# Substitutions in a minibinder against aspartate 1-decarboxylase

The target was aspartate 1-decarboxylase from Verrucomicrobiales.

Target sequence: MLRQYLKSKIHRAVITQADIEYEGSIELPGNLMDEVDLVEGEKVLVASVTSGNRLETYAQRGADGTDFIINGGAAHRIKKGERVTIMAWGLSEGPVVARRIVMNEKNEVVARSGPENPRERVPYGESQ

Starting binder sequence: SEKLEELVELLEEIVEEEGGEVTFYFDNMYDPDDWEEIKAKKSNLRKAAKKLVKAQKKYGPPAFLIKDKKKAKKLEELLEEIVEEEEQ

In silico complex, binder last:
């Protein structure tokens, strides 16, 4: 039986731009999407640790770097300068080891965990 | 314990190589507001080691970033071993 398990997490990223007038998405640095195994169009949960607001949207691949951009109606709930955690689930027959990165206030990676191979799926409990 | 002392010694090596401080991050996989930072420095190595063990029991393995990948793996394995021994 396939179930949804957490596979990708970007912790405490700073939203650098919020634009109400575009179709809803969160635009992420492409290099960081690769680090946590996110691809264009994947559904993500965005949870603000600043305001407590949460929303579902899809990941849009942006330029490598430090810009995290919220587009569309989501910009009413999560604003520029807020820190967010971005999470994605994948379908698997059992839990998988999630890829996580932790961001500082400049949107630089200060910690990571999970498999180093960007596309490898590692069943939880088979390696650490 | 002997493994806790081994952890303290490993942390000392890591802290020196990282310029005096290393931060470990733990969080609840489903609740981004439930998280903890543990900073290890030369002045608190034993206390930090005990906090790491307690945090791993609560949250699972930490996220961290150090230059020496072999020591990173050794730290992960040692933490797992200590937690397993204390839970039996």
């Amino acid at each position: 039986m396939l179930r949804q398990y957490l596979k990708s997490k970007i912790h405490r990223a700073v939203i650098t731009q919020a634009d109400i007038e575009y179709e809803g998405s969160i635009e992420l640095p492409g290099n960081l999407m690769d680090e946590v195994d996110l691809v264009e169009g994947e559904k993500v949960l965005v949870a603000s640790v600043t305001s407590g607001n949460r929303l579902e949207t899809y990941a849009q691949r942006g330029a490598d770097g430090t810009d995290f951009i919220i587009n569309g109606g989501a910009a009413h709930r999560i604003k520029k300068g807020e820190r967010v955690t971005i999470m994605a689930w994948g379908l698997s027959e059992g839990p998988v080891v999630a890829r996580r990165i932790v961001m500082n206030e400049k949107n630089e990676v200060v910690a990571r965990s999970g498999p180093e191979n960007p596309r490898e799926r590692v069943p939880y409990g088979e390696s650490q | 314990s002997e493994k806790l002392e081994e952890l303290v010694e490993l942390l000392e090596e890591i802290v020196e190589e990282e310029g005096g401080e290393v931060t470990f991050y733990f969080d609840n996989m489903y609740d981004p507001d439930d998280w903890e930072e543990i900073k290890a420095k030369k002045s608190n190595l034993r206390k930090a080691a005990k906090k790491l063990v307690k945090a791993q029991k609560k949250y699972g393995p930490p996220a961290f970033l150090i230059k020496d990948k072999k020591k990173a793996k050794k730290l992960e394995e040692l933490l797992e071993e200590i937690v397993e021994e204390e839970e039996q």

All structures and effects on binding described here were computed, and none was tested experimentally.

## 1. E80D

The E80D variant was predicted to bind about as well as the starting design. Binder position 80 lay in the third helix, where neither glutamate nor the shorter aspartate made a lasting contact with the target. The starting design remained the template, meaning the best design so far and the one on which the next variant was built.

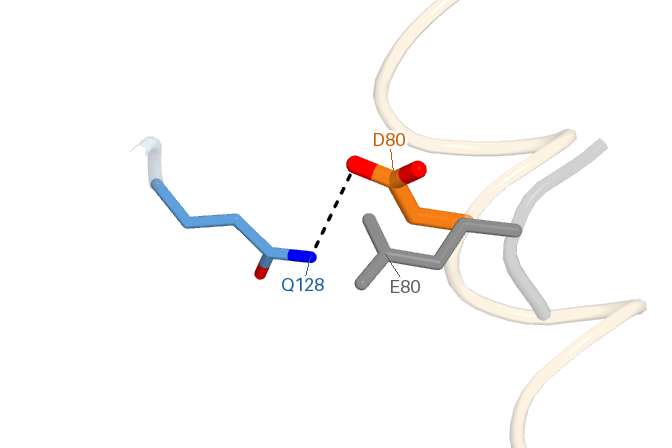
E80D is shown with target Q128, with the old side chain in gray, the new one in orange and the target in blue. These views use one predicted model apiece and draw its polar contacts as dashes; the discussion ignores those that don't recur across predictions.

## 2. W35L

In the prediction, the W35L mutant looked like an improvement. The tryptophan, in a binder loop, had rested against target H11 and R12. Leucine kept both contacts and also reached target V102, while binder E37 formed a salt bridge with target R12. The smaller aliphatic side chain may have fitted among these strand residues more easily than a rigid indole. W35L entered the template.

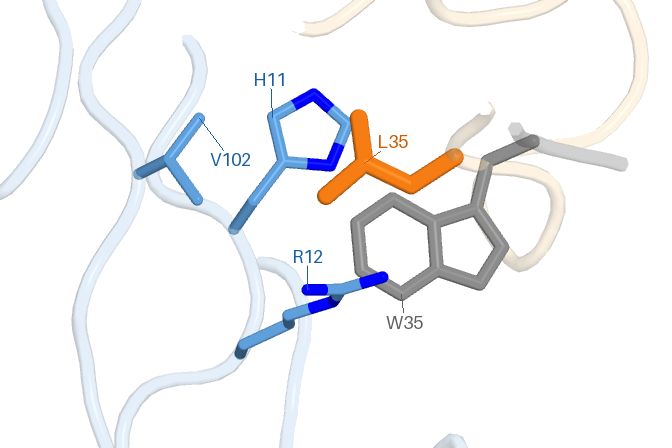
W35L is shown with target H11, R12 and V102.

## 3. L65M

L65M was expected to leave binding essentially as it was. The leucine at this binder loop position lay against target V110 and R112, whereas methionine touched only V110. Keeping a hydrophobic side chain next to the valine was apparently sufficient, and the template retained L65.

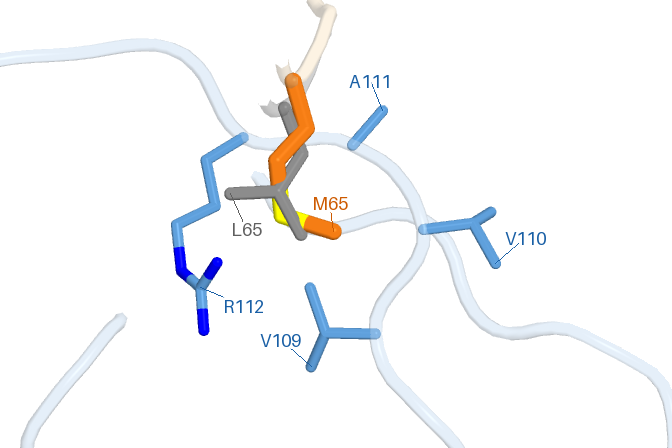
L65M is shown with target V109, V110, A111 and R112.

## 4. A63M

With A63M introduced, the predicted affinity for the target rose. The small alanine in this binder loop had touched target A111 and R112. Methionine gave up A111 but kept R112 and extended to H11, R100, V102 and S113. Its long, flexible side chain probably filled space that alanine had left empty.

Elsewhere, binder D31 gained a backbone hydrogen bond to target K9, and binder D33 a salt bridge with target R54, while binder L65 lost contact with target R112. A63M was carried forward.

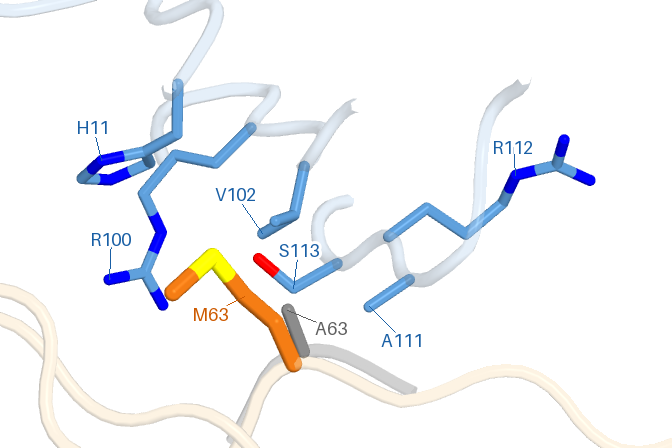
A63M is shown with target H11, R100, V102, A111, R112 and S113.

## 5. D33F

The model suggested that D33F left affinity higher than before. The substitution removed the salt bridge between this binder loop residue and target R54. In its place, phenylalanine lay across target A47, S48, V49, G52 and R54, and neighboring binder P32 lost its contact with R54.

Small residues such as alanine and glycine leave room for a ring to approach closely, and arginine offers a flat surface as well as a charge. Covering this patch was evidently worth more than the ion pair. D33F joined the template.

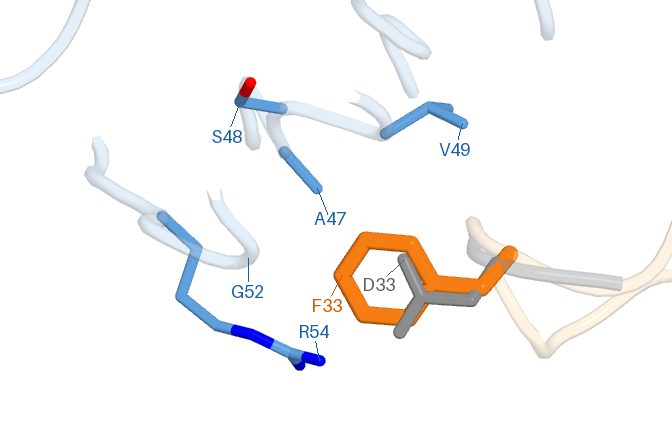
D33F is shown with target A47, S48, V49, G52 and R54.

## 6. M63F

The M63F variant was predicted to be a much weaker binder than the template. Phenylalanine touched all of methionine's target partners, H11, R100, V102, R112 and S113, and added A111, so the contacts alone did not explain the drop. Possibly a rigid ring fitted poorly in a space to which a flexible chain could adapt. M63 stayed.

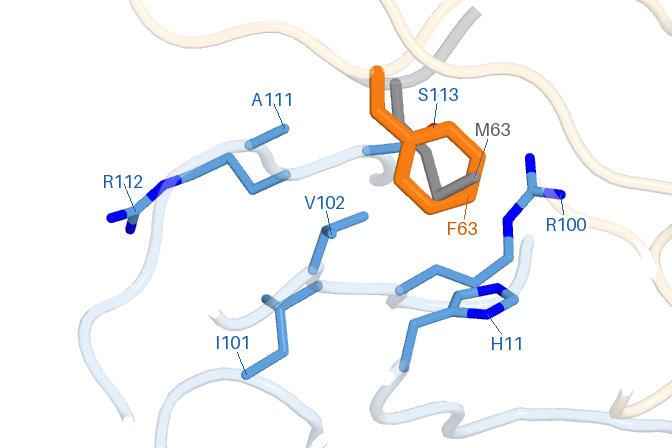
M63F is shown with target H11, R100, I101, V102, A111, R112 and S113.

## 7. L35P

As modeled, the L35P mutant looked like a step backward. Proline kept contact with target H11 and R12 and made a backbone hydrogen bond to R12, but it lost V102, and the binder shifted on the target.

Binder D27 now leaned on target K9 instead of H11, and binder P32 and F33 gained backbone hydrogen bonds to target K9 and T85, respectively. Meanwhile, binder N28 lost its backbone bond to target K9, and binder M29 left target L6. Proline's short reach and constrained backbone may both have contributed. The template kept L35.

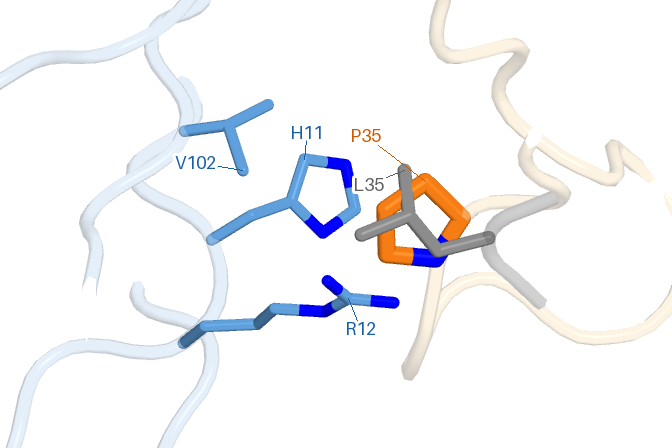
L35P is shown with target H11, R12 and V102.

## 8. F64W

F64W was expected to make little difference to binding. This binder loop residue held target R112 through a hydrogen bond between the two backbones, which persisted with tryptophan. Such a bond does not directly involve the side chain, which probably explained why a larger ring was tolerated. The substitution was not adopted.

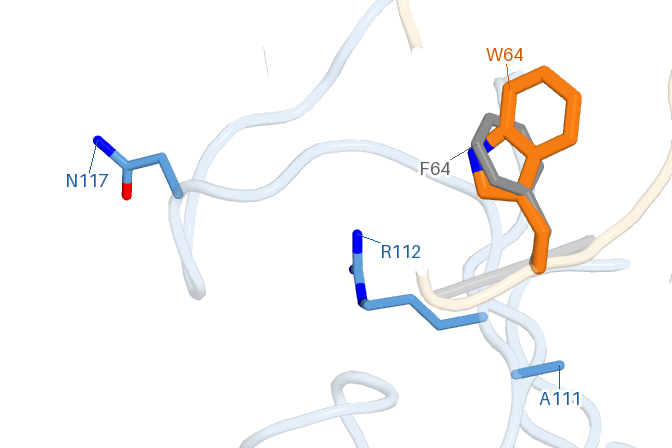
F64W is shown with target A111, R112 and N117.

## 9. F33K

With F33K introduced, the computed affinity fell. Where phenylalanine had covered target A47, S48, V49, G52 and R54, lysine only grazed S48. It lacked the ring's broad nonpolar face, and its positive charge was probably unwelcome near R54. Binder P61 gained a backbone hydrogen bond to target R100, and binder M63 reached target A111, but these did not compensate. F33 was retained.

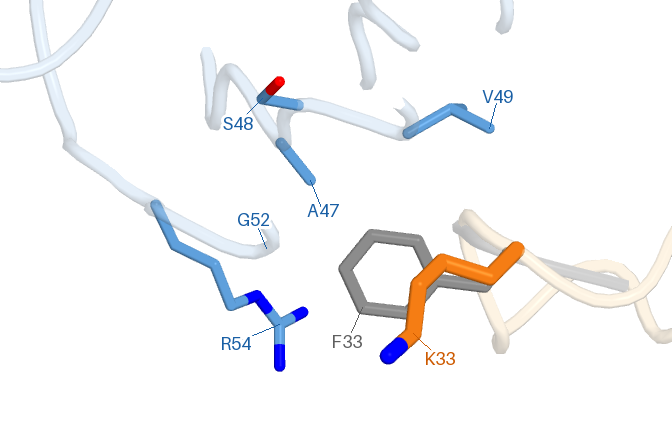
F33K is shown with target A47, S48, V49, G52 and R54.

## 10. Y25D

The model suggested that Y25D lowered affinity. The tyrosine, on the binder's first strand, had lain against target V102, V110 and A111. Aspartate kept only V102, and the salt bridge between binder E37 and target R12 also disappeared. A short, charged side chain was likely a poor cover for this hydrophobic patch, and the template was unchanged.

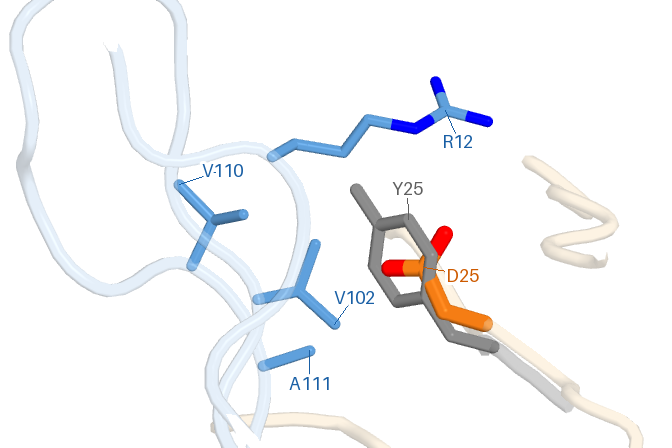
Y25D is shown with target R12, V102, V110 and A111.

## 11. Y25F + D34E + P61D + F64M

The Y25F + D34E + P61D + F64M variant was predicted to be a stronger binder than the template. Binder F25 kept tyrosine's contacts with target V102, V110 and A111, and binder M64 preserved the backbone bond to target R112. Before and after substitution, binder loop positions 34 and 61 only brushed target H11 and R100, respectively.

The contacts gave no clear reason for the gain, and no substitution could be credited alone. The salt bridge from binder E37 to target R12 was lost here too, suggesting that it was dispensable. All four substitutions entered the template.

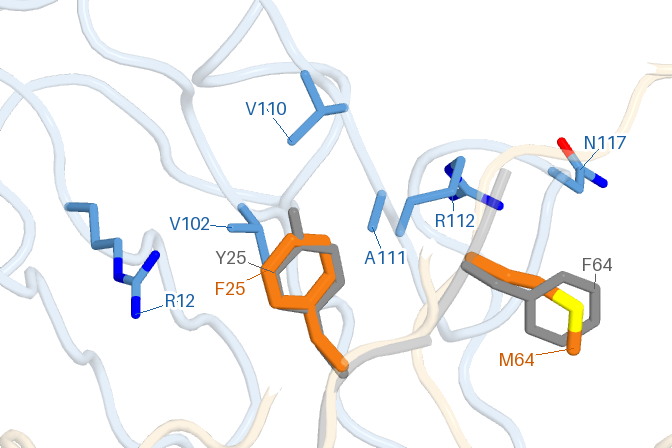
Y25F and F64M are shown with target R12, V102, V110, A111, R112 and N117.

## 12. F33M + L35N + E37D + L65Q

The F33M + L35N + E37D + L65Q mutant looked like a large step backward in the prediction. The binder could no longer be placed reliably on the target, so its new contacts were unknown.

In the template, binder F33 had covered the patch around target V49, L35 had met target H11, R12 and V102, and L65 had touched target V110 and R112. Binder E37, on the second strand, had only skimmed target R12. Removing a ring while making two leucines polar plausibly cost too much nonpolar contact, although the individual effects could not be separated. None of these substitutions was kept.

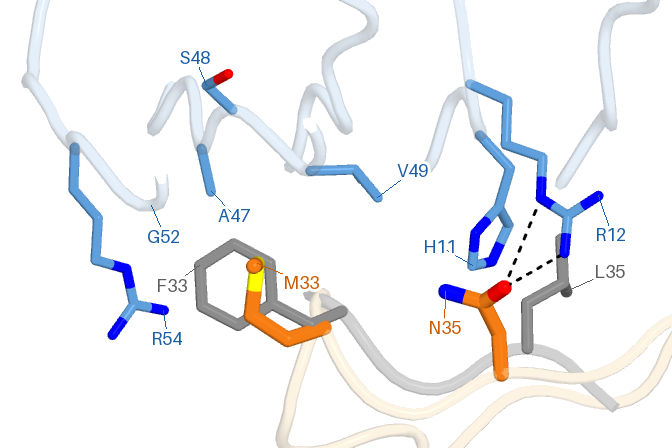
F33M and L35N are shown with target H11, R12, A47, S48, V49, G52 and R54.

## 13. P32V

P32V was expected to weaken binding greatly. The proline in this binder loop had nestled against target A47, T85 and M87 and made a backbone hydrogen bond to T85. Valine retained only M87, and binder N28 and D31 both lost their backbone bonds to target K9. Because the losses spread to nearby residues, proline's ring probably helped hold the loop in shape. P32 stayed in the template.

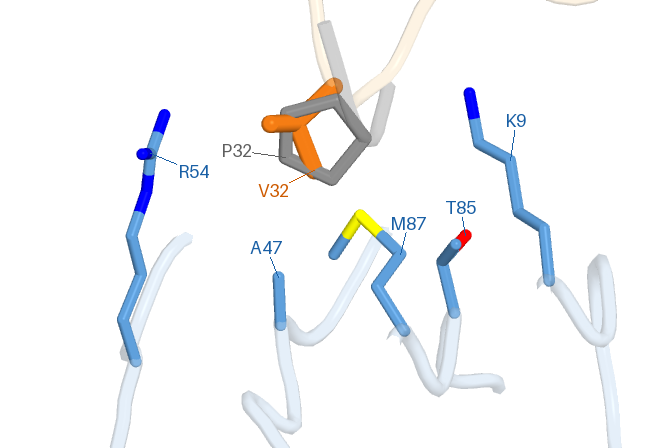
P32V is shown with target K9, A47, R54, T85 and M87.

## 14. L35V

With L35V introduced, the modeled affinity dropped. Valine, a carbon shorter than leucine, touched target H11 but no longer R12 or V102. The salt bridge between binder E37 and target R12 returned without making up the loss. Like tryptophan and proline before it, valine missed V102, suggesting that leucine's particular reach and shape mattered. L35 was kept.

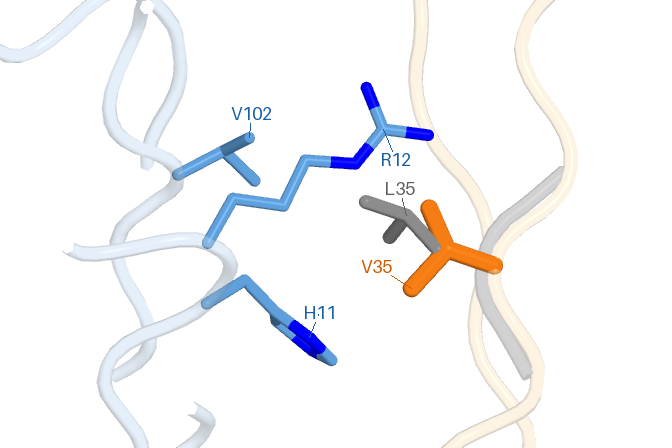
L35V is shown with target H11, R12 and V102.

## 15. D27L

The model suggested that D27L left affinity far lower than before. The aspartate in this binder loop had formed salt bridges with target K9 and R100 and a hydrogen bond with H11, while also lying against K9 and H11. Leucine has a similar size but can make neither kind of bond with its side chain, and the variant yielded no dependable binding arrangement. The template retained D27.

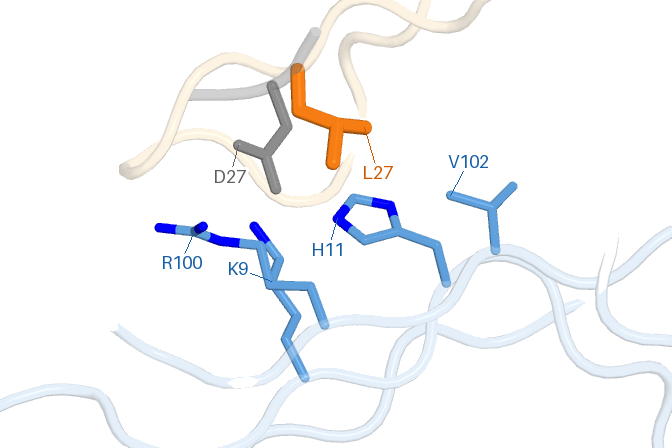
D27L is shown with target K9, H11, R100 and V102.

## 16. D27V

The D27V variant was predicted to bind far more weakly than the template. Again, the binder's position on the target was too uncertain to assign contacts. Since the smaller valine fared as poorly as leucine, the likely cause was loss of the carboxylate that paired with target K9, H11 and R100, rather than excess bulk. D27 stayed.

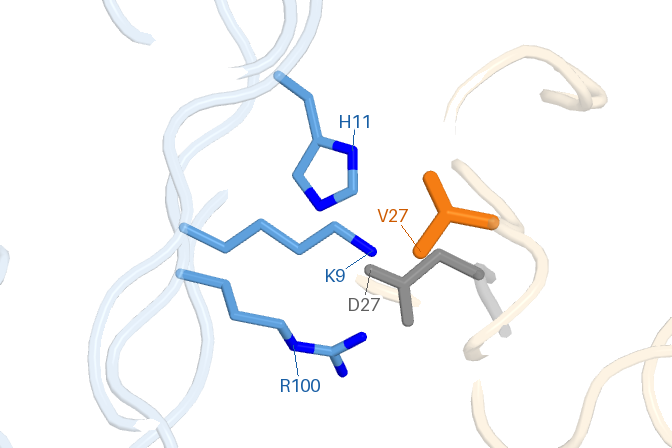
D27V is shown with target K9, H11 and R100.

## 17. N28W

In the prediction, the N28W mutant looked like a wash. Tryptophan preserved the backbone hydrogen bond from this binder loop position to target K9, although binder F33 lost its contact with target S48. As at position 64, an interaction through the backbone seemed to tolerate a large change of side chain. The template kept N28.

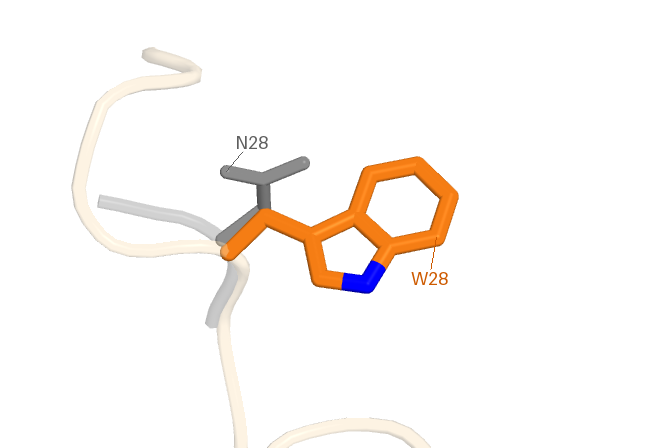
N28W is shown, with no target residue near enough to be drawn.

## What the predictions favored

The best design was variant 11, which carried Y25F + D33F + D34E + W35L + P61D + A63M + F64M. It was predicted to bind far better than the starting design, and its interface was modeled with confidence.

Final binder sequence: SEKLEELVELLEEIVEEEGGEVTFFFDNMYDPFELEEIKAKKSNLRKAAKKLVKAQKKYGDPMMLIKDKKKAKKLEELLEEIVEEEEQ

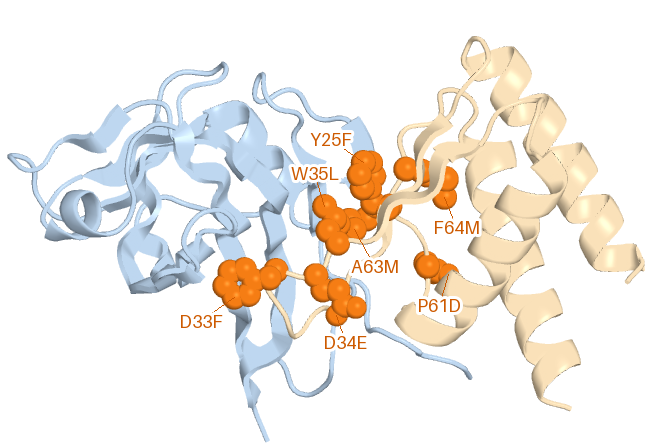
The final complex is shown with the target in pale blue, the binder in pale orange and the side chains that differ from the start as orange spheres.

The predictions favored a binder that met the target's strands mostly with loops, combining an acidic anchor with well-fitted hydrophobic side chains. The anchor was binder D27, facing target K9, H11 and R100. Proline at binder position 32, against target A47, T85 and M87, appeared to support the backbone bonds from binder N28 and D31 to target K9.

Around these, the favored binder residues were an aromatic ring at 25 over target V102, V110 and A111, and phenylalanine at 33 over the patch from target A47 to R54. Leucine suited position 35, beside target H11, R12 and V102, and flexible methionine suited position 63, among target H11, R100, V102, R112 and S113. Binder positions 28 and 64 bonded through their backbones and were more permissive, while 65 accepted leucine or methionine against target V110. The final interface also included binder M29 against target L6 and a salt bridge from binder K69 to target E116, neither of which was probed by substitution.

On the binder, the predictions argued against nonpolar replacements for D27, valine in place of P32, the charged residues tried at 25 and 33, valine or proline at 35, and phenylalanine at 63. They favored preserving the salt bridges of D27, but elsewhere generally preferred a close nonpolar fit to an extra ion pair.